# Shaping a minibinder against acetoacetyl-CoA synthetase

The target is acetoacetyl-CoA synthetase from Araneidae.

Target sequence: MKDCVVVSQYNKEMDERVILFVKMLPGHTLTDEVKERIKKIIEHHLTHEHVPNITMETPDIPYNLNGKKLNGIVKKLINKKPLQNADTVINPSSLEFFRNVDLGEF

Starting binder: QDPEDALEEAEERMLEEIMDAFRRALRRLRREIREGSGLSEEEREELEFLMSIFFSFMEYYEERRRRRRRRRSQ

This is the structural model for those sequences.
């Protein structure tokens, strides 16, 4: 695992689900075993209430010039909201995954 | 005290406690990596993975707290 980002997604009724997006190291995949390990780590250090509703692999995460993860942009994309300041993203190809990802209905 | 205000204060305190718990966990993990000369490469990668998760949760809760404060000031 190389990096991750945690964001909320909302449905039409304003219910919230929490998504953990994980960028794996080359040659590694986000298996069910790894997802279960992430869940147990969160439960051990916090409570089960903080376990993300969905844990999903992403090919990349958007960053700015200072190397800051742009979780606000990820959140807007998965919620189908317009972006502001997208020109600050140093790796704009990372955005297409989040623009197109299908997380299912809830 | 107004019950609605009491609920908002309890949620703010809960968010701060969550962030403090993540900060403490991050300090412990950084120390283990620095002092863990006997760690295997797999164990070290797992600890760095944990640090990434906790840092990402801290960023999530910090942003959630900032949005609540902006809403109240409006």
């Amino acid at each position: 695992m190389k990096d991750c980002v945690v964001v909320s997604q909302y449905n039409k009724e304003m219910d919230e689900r929490v998504i953990l997006f994980v960028k794996m190291l080359p040659g590694h995949t986000l298996t069910d075993e790894v997802k279960e390990r992430i869940k147990k780590i969160i439960e051990h250090h916090l409570t089960h209430e903080h376990v993300p509703n969905i844990t999903m692999e992403t090919p990349d995460i958007p960053y700015n010039l200072n190397g800051k993860k742009l979780n606000g942009i990820v959140k807007k994309l998965i919620n189908k909201k317009p972006l502001q300041n997208a020109d600050t993203v140093i790796n704009p190809s990372s955005l297409e995954f989040f623009r197109n990802v299908d997380l299912g209905e809830f | 005290q107004d019950p609605e205000d009491a609920l908002e204060e309890a949620e703010e305190r809960m968010l701060e406690e969550i962030m403090d718990a993540f900060r403490r966990a991050l300090r412990r993990l950084r120390r283990e990596i620095r002092e863990g000369s006997g760690l295997s490469e797999e164990e070290r990668e797992e600890l760095e993975f944990l640090m990434s998760i906790f840092f990402s949760f801290m960023e999530y809760y910090e942003e959630r707290r900032r949005r609540r404060r902006r809403r109240r000031s409006q």

Every structure and binding verdict here comes from computation, not experiment.

## Tyr60 to Ser

Tyr60, on the binder's second helix, lies against target Val6 and Val7 and hydrogen bonds to target Ser8 and Glu16. Help me check this: is a mutant with Ser here a better binder than its parent, the starting design?

No, it is predicted to be poorer, so the parent stays. No reliable binding position emerges. Serine keeps a hydroxyl but is probably too small to replace the ring against the valines.

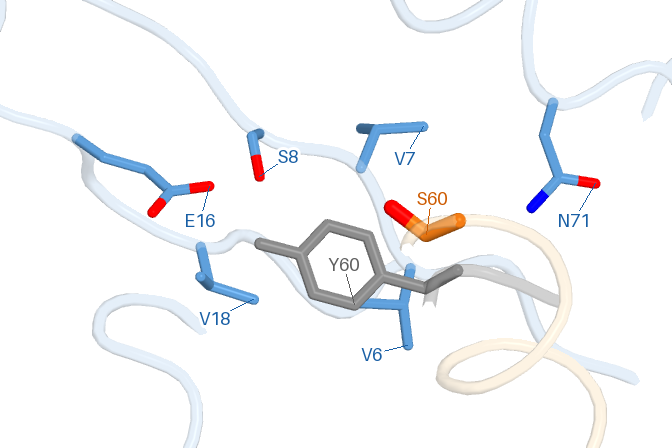
Tyr60 to Ser beside target Val6, Val7, Ser8 and Glu16, with the old side chain gray, the new one orange and target residues blue. In every panel, a dashed line is a polar contact in that particular model; the discussion ignores those that don't recur across predictions.

## Ser56 to Leu and Tyr60 to Glu

Binder Ser56 nestles against target Cys4, hydrogen bonding to its backbone and to target Lys69. One turn along, Tyr60 covers target Val6 and Val7. True or false: with Ser56 to Leu and Tyr60 to Glu, the binder no longer binds as well as the parent.

True, it is expected to bind less well, and its placement is uncertain. Leucine may crowd the target's backbone, or glutamate may suit the nonpolar valines poorly. Neither change is kept.

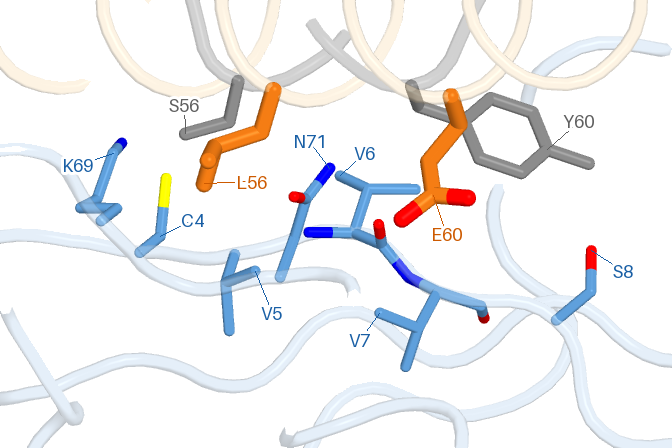
Ser56 to Leu and Tyr60 to Glu, laid onto the parent's pose near target Cys4, Val6, Val7 and Lys69.

## Ile53 to Val and Glu59 to Arg

On the second helix, Ile53 contacts target Cys4 and Ile38, while Glu59 only grazes target Lys69 and Asn71. Good or bad for binding: Ile53 to Val with Glu59 to Arg?

Bad, by prediction, and the parent stands. With no trustworthy model of the complex, we can only suspect that valine fills the hydrophobic site less fully or that arginine is repelled by target Lys69.

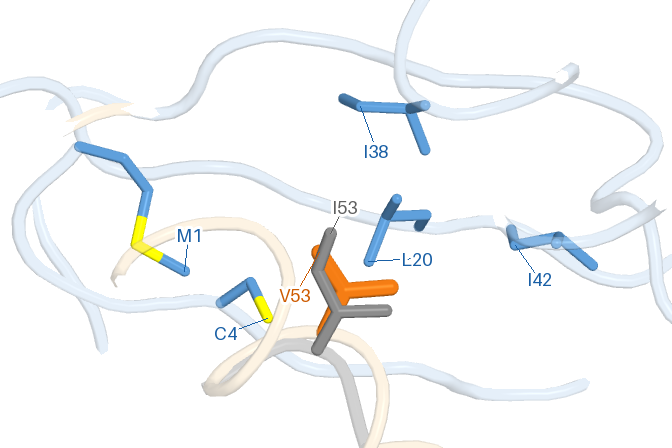
Ile53 to Val, shown with target Cys4, Leu20, Ile38 and Ile42.

## Ser56 to Tyr

Return to binder Ser56 and its hydrogen bonds to target Lys69 and the Cys4 backbone. Would Ser56 to Tyr alone be preferred over the parent for engaging the target?

No, the parent is predicted to bind better and remains. The mutant cannot be placed with confidence. Tyrosine carries its hydroxyl beyond a bulky ring, which probably lacks room so near the target's strand.

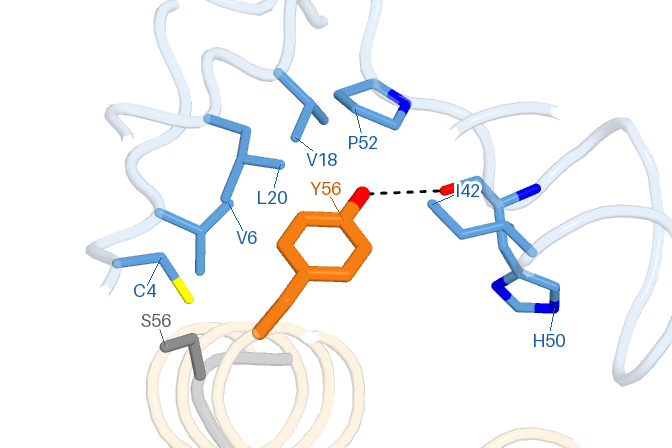
Ser56 to Tyr, shown with target Cys4, Val6, Val18 and Leu20.

## Ile53 to Leu and Met58 to Tyr

Binder Ile53 touches target Cys4 and Ile38, whereas Met58, on the same helix, has no lasting partner. Is the version with Ile53 to Leu and Met58 to Tyr a better binder?

Yes, it is modelled as better and becomes the parent. Leu53 meets target Cys4 and Leu20, while Tyr58 stays unengaged. On the binder's first helix, Ile18 moves from target His50 to Leu46, Met14 picks up target His50, and Ala21 reaches target His45. Leucine branches farther from the backbone than isoleucine and may fit better, but the two changes are not tested separately.

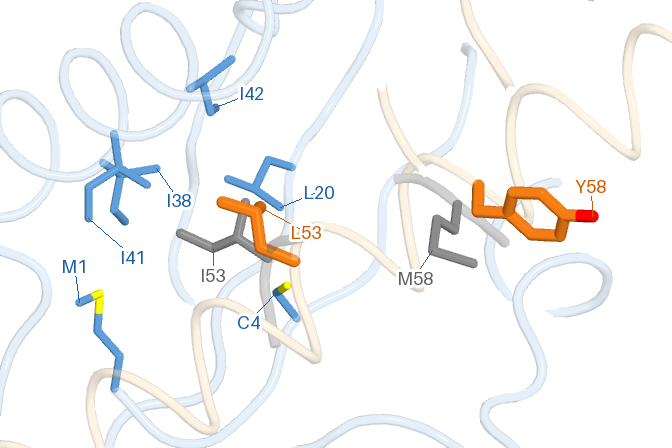
Ile53 to Leu and Met58 to Tyr, with target Cys4, Leu20 and Ile38.

## Phe57 to Leu and Tyr60 to Phe

On the second helix, Phe57 spans target Val6, Ile42, Leu46, His50 and Pro52. Binder Tyr60 covers target Val6, Val7, Ser8 and Val18, hydrogen bonding to Ser8 and Glu16. True or false: Phe57 to Leu with Tyr60 to Phe weakens binding.

False; predicted binding improves, and both changes carry forward. Leu57 touches only target Val6, while Phe60 keeps the ring's packing without the hydrogen bonds. Binder Ala21 and Arg24 also let go of target His45. These losses do not explain the gain, though they suggest the tyrosine hydroxyl is dispensable.

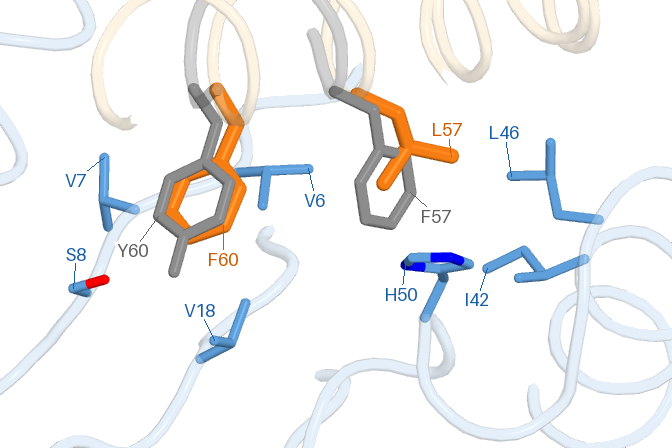
Phe57 to Leu and Tyr60 to Phe, with target Val6, Val7, Ser8, Val18 and Ile42.

## Leu53 to Gln and Phe54 to Ala

Midway along the second helix, Leu53 sits among target Cys4, Leu20 and Ile42, and Phe54 leans on target Ile41 and His45. Good or bad for binding: Leu53 to Gln with Phe54 to Ala?

Bad, by a large computed margin, so the parent stays. No dependable bound arrangement appears. Making one side chain polar while trimming its neighbor to a methyl probably undermines the hydrophobic center of the interface.

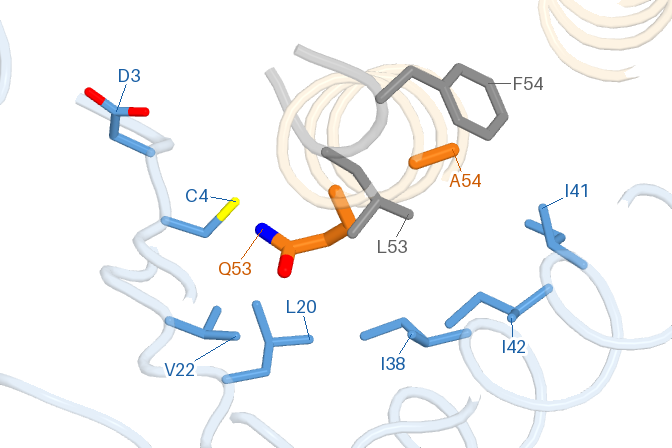
Leu53 to Gln and Phe54 to Ala, with target Cys4, Leu20, Ile41 and Ile42.

## Phe22 to Tyr

Phe22, on the first helix, has no consistent target contact in this parent. Would Phe22 to Tyr be preferred for engaging the target?

Yes, it is predicted to bind better and is the new parent. Tyr22 finds no consistent partner either, although binder Ala21 regains target His45. The added hydroxyl might subtly alter how the helix sits, but the contacts offer no direct explanation.

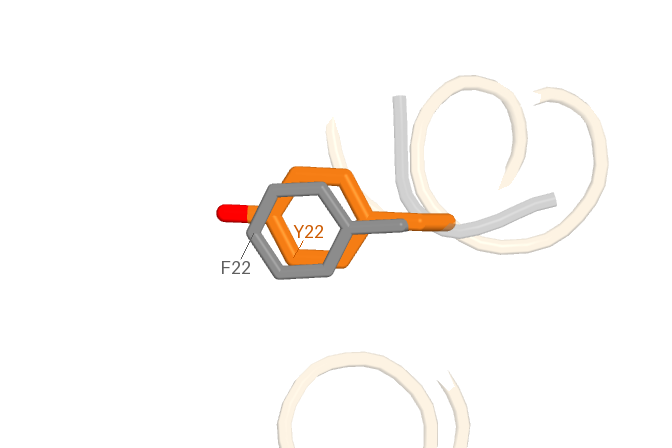
Phe22 to Tyr, with no target residue near enough to draw.

## Ser52 to Ile

Ser52, on the second helix, hydrogen bonds to target Asp3 and Lys69. What do you think: is the Ser52 to Ile mutant a better binder than the parent?

No, their predicted binding is on par, and the parent is retained. Ile52 rests against target Met1 and Asp3. Binder Phe49 trades target Asp3, Cys4 and Val22 for Ile41, and Phe54 gains target Leu46. New packing plausibly offsets the lost hydrogen bonds.

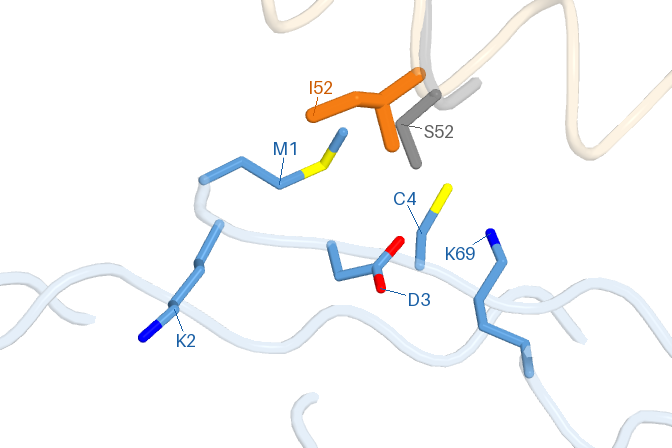
Ser52 to Ile, shown with target Met1, Asp3 and Lys69.

## Ile18 to Arg and Glu46 to Lys

Ile18, on the first helix, touches target Leu46, and Glu46, on the second, forms a salt bridge with target Arg37. True or false: with Ile18 to Arg and Glu46 to Lys, the binder falls behind the parent.

True, its computed binding is far weaker, and it is dropped. Arg18 pairs with target Glu49, and both Arg18 and Tyr22 hydrogen bond to target His50. But Lys46 loses the bridge, and binder Met14 and Ala21 lose their histidine contacts. Facing target Arg37 with a positive charge, disturbing the first helix, or both may outweigh the new bonds.

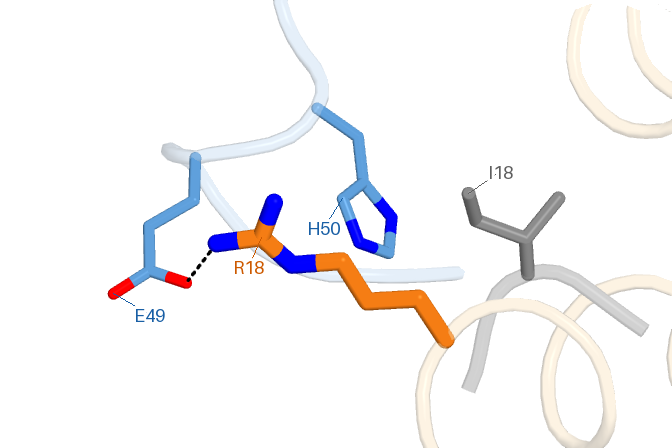
Ile18 to Arg near target Glu49 and His50, with the parent laid onto the mutant's pose.

## Phe49 to Val and Glu63 to Asp

Binder Phe49 spreads across target Met1, Asp3, Cys4, Val22 and Ile38. Glu63, farther along the second helix, now holds nothing consistently. Good or bad for binding: Phe49 to Val with Glu63 to Asp?

Bad, the prediction says, so neither is kept. Val49 reaches only target Met1, Asp63 remains free, and binder Ser52 and Arg67 lose hydrogen bonds to target Lys69 and Tyr10, respectively. Losing the broad ring seems the likelier cause, though it is not isolated.

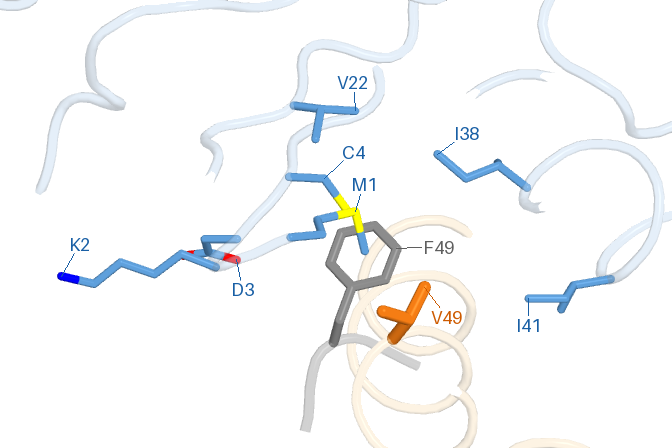
Phe49 to Val, shown with target Met1, Asp3, Cys4, Val22 and Ile38.

## Ser52 to Arg and Phe54 to Ser

Binder Ser52 bonds to target Asp3 and Lys69, while Phe54 rests on target His45. Would a mutant with Ser52 to Arg and Phe54 to Ser be preferred?

No, the parent is expected to bind better and stays. Arg52 lies along target Met1 and hydrogen bonds to the backbone of target Lys2, but Ser54 loses touch. The missing ring may be costly, as may a positive charge near the target's lysines.

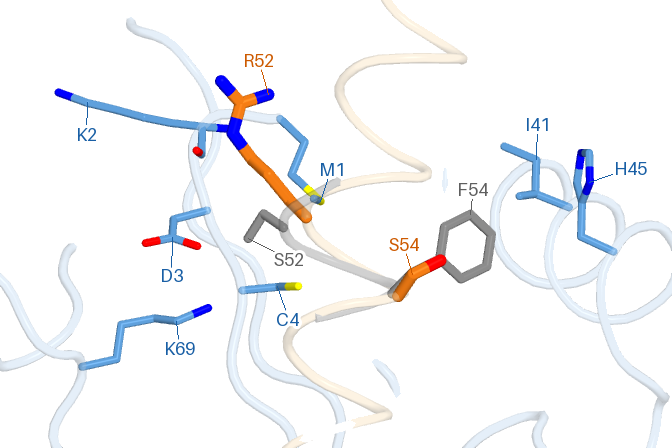
Ser52 to Arg and Phe54 to Ser, with target Met1, Lys2, Asp3, His45 and Lys69.

## Glu45 to Met, Phe54 to Asp and Glu59 to Ala

Along the second helix, Glu45 touches target Leu25, Phe54 meets target His45, and Glu59 brushes target Asn71. Do Met, Asp and Ala in their respective places make a better binder?

No, a much poorer one is predicted, and the parent holds. The mutant has no convincing placement. A carboxylate replacing a ring at a largely nonpolar surface is a plausible culprit, but any of these changes could contribute.

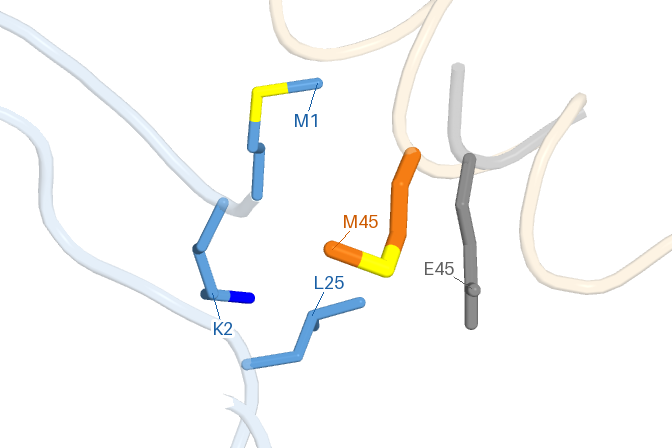
Glu45 to Met, laid onto the parent's pose near target Met1, Lys2 and Leu25.

## Glu63 to Met

Glu63, late in the second helix, has no stable hold on the target. True or false: with Glu63 to Met, the binder no longer binds as well.

False; it is modelled to bind about as well, and the parent is unchanged. Met63 is equally unengaged, which probably explains why removing the charge matters little.

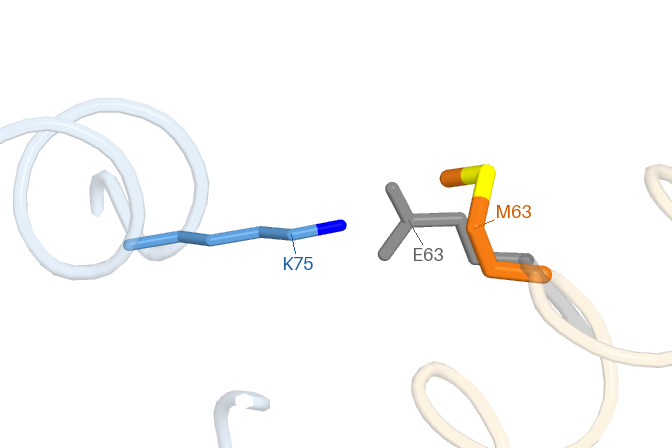
Glu63 to Met, shown with target Lys75.

## Ala21 to Gln, Ser52 to Ile and Glu63 to Met

On the first helix, Ala21 touches target His45. On the second, Ser52 bonds to target Asp3 and Lys69, and Glu63 is free. Good or bad for binding: Ala21 to Gln, Ser52 to Ile and Glu63 to Met together?

Good, by prediction, and this mutant becomes the parent. Gln21 both contacts and hydrogen bonds to target His45, Ile52 meets target Met1 and Asp3, and Met63 stays free. Binder Glu17 gains target Leu46, and Leu53 gains target Ile38. Since the other changes are each neutral alone, glutamine's longer polar reach is the likely source, although it may depend on their company.

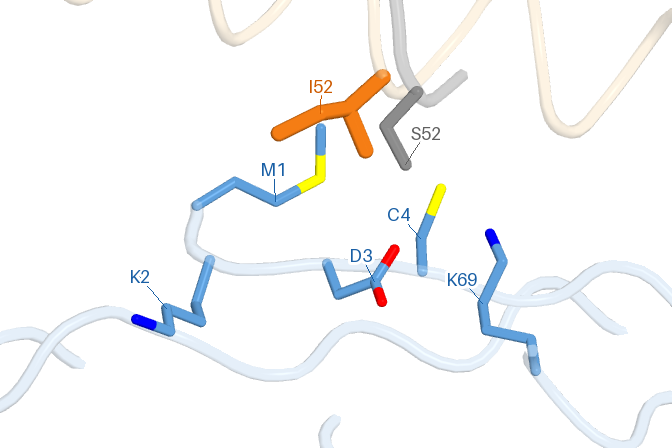
Ser52 to Ile in this mutant, with target Met1, Asp3 and Lys69.

## Glu42 to Arg and Glu46 to Asp

Early in the second helix, Glu42 has no regular partner and Glu46 pairs with target Arg37. Would Glu42 to Arg with Glu46 to Asp be preferred over the parent?

No, the parent has far better computed binding and remains. Asp46 keeps the salt bridge, but the first helix's contacts shift: Met14 leaves target His50, Glu17 leaves target Leu46, and Gln21 loses its hydrogen bond. The shorter acid may pull the binder out of position, or Arg42 may repel target Arg37.

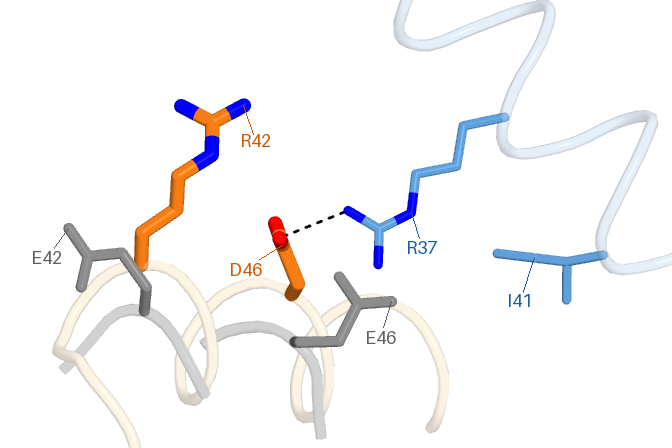
Glu42 to Arg and Glu46 to Asp, with target Arg37 and Ile41.

## Leu50 to Lys and Ser56 to Gly

On the second helix, Leu50 touches target Ile41, and Ser56 bonds to target Lys69 and the Cys4 backbone. Is the version with Leu50 to Lys and Ser56 to Gly a better binder?

No, the two are predicted to be about level, so the parent stays. Lys50 still contacts target Ile41, presumably through its hydrocarbon stem, while Gly56 only skims the target. Binder Tyr22 gains a hydrogen bond to target His50, which may compensate. Recalling the Leu and Tyr mutants, small size may matter more at position 56 than hydrogen bonding.

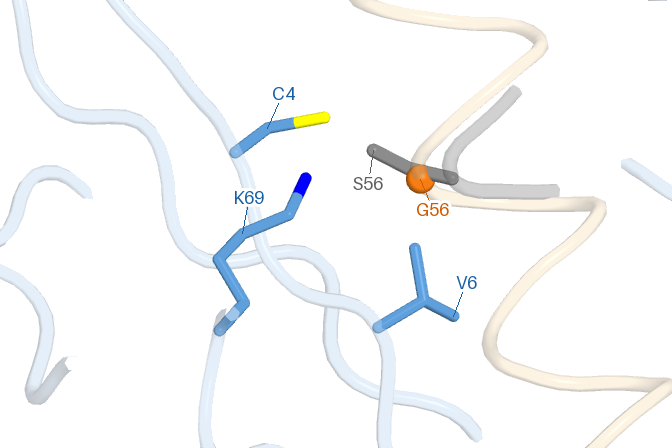
Ser56 to Gly, shown with target Cys4, Val6 and Lys69.

## Leu53 to Trp

Binder Leu53, at the center of the interface, now rests on target Ile38. True or false: with Leu53 to Trp, binding falls short of the parent's.

True, and by a wide predicted margin, so leucine stays. Trp53 reaches target Cys4, Leu20, Ile42, Leu46 and His50, yet binder Ile18 loses target Leu46 and Phe54 loses target Ile41. The large ring probably acts as a wedge, touching more while spoiling the fit around it.

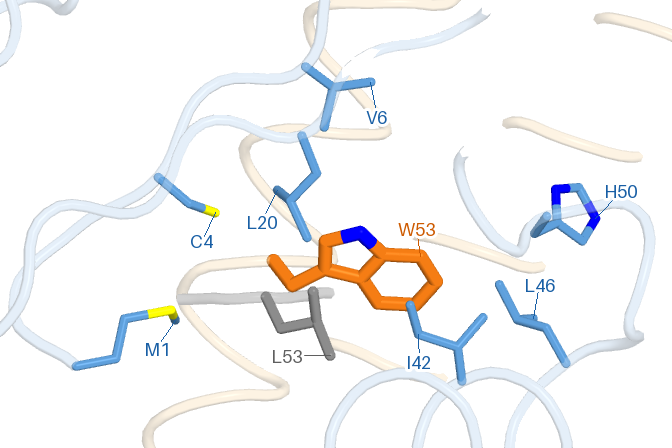
Leu53 to Trp, shown with target Cys4, Leu20, Ile42, Leu46 and His50.

## Phe60 to Glu and Arg67 to Glu

Binder Phe60 covers target Val6, Val7, Ser8 and Val18. Two turns on, Arg67 sits near another positive charge, target Lys75. Good or bad for binding: changing both to Glu?

Very bad, according to the prediction, and neither is kept. Both glutamates form salt bridges with target Lys75, and Glu60 hydrogen bonds to target Ser8 but loses Val18. Stripping water from a charge to lay it against valines probably costs more than these bonds repay, consistent with the earlier mutants lacking this ring.

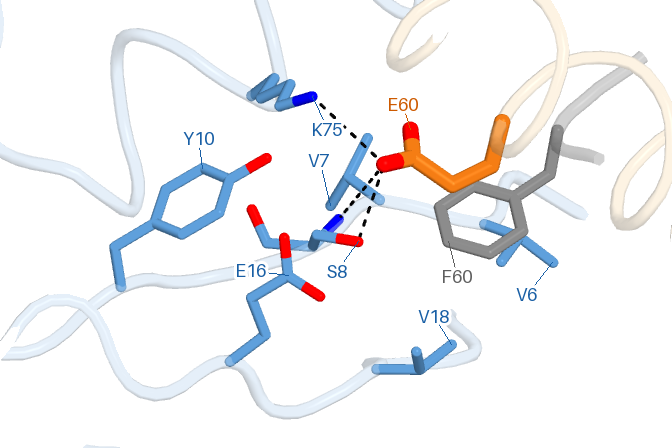
Phe60 to Glu, shown with target Val6, Val7, Ser8, Val18 and Lys75.

## The final design and what this target wants

The best design overall combines Ala21 to Gln, Phe22 to Tyr, Ser52 to Ile, Ile53 to Leu, Phe57 to Leu, Met58 to Tyr, Tyr60 to Phe and Glu63 to Met. It is predicted to bind far better than the start, with a confidently modelled interface.

Final binder: QDPEDALEEAEERMLEEIMDQYRRALRRLRREIREGSGLSEEEREELEFLMILFFSLYEFYEMRRRRRRRRRSQ

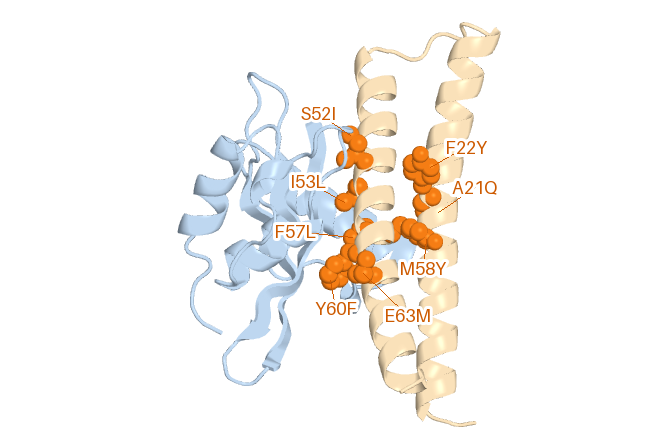
The whole final complex, with the target pale blue, the binder pale orange and side chains that differ from the start as orange spheres.

The predictions favor a well-fitted hydrophobic face on the binder's second helix. That means Phe49 against target Met1, Ile38 and Ile41, a medium-sized Leu53 against target Ile38, Phe54 against target Ile41 and His45, and Leu57 against target Ile42. Along the target's strand, they favor a small residue at binder position 56 beside target Cys4, and an aromatic ring at 60 over target Val6, Val7 and Val18.

At the edges, they favor binder Glu46 paired with target Arg37 and Gln21 bonded to target His45, with the first helix also covering target Leu46 and His50. Binder positions 50, 52 and 63 appear more forgiving, accepting Lys, Ile and Met respectively. Tyr22 is favored for reasons the contacts leave open.

The predictions argue against bulk at binder position 56, tryptophan at 53 and loss of the ring at 60. Less certainly, because these changes come in combinations, they discourage smaller or polar residues at 49, 53 and 54, and new positive charge near target Arg37. Throughout, they tend to favor side chains of the right size and polarity over those that merely add contacts.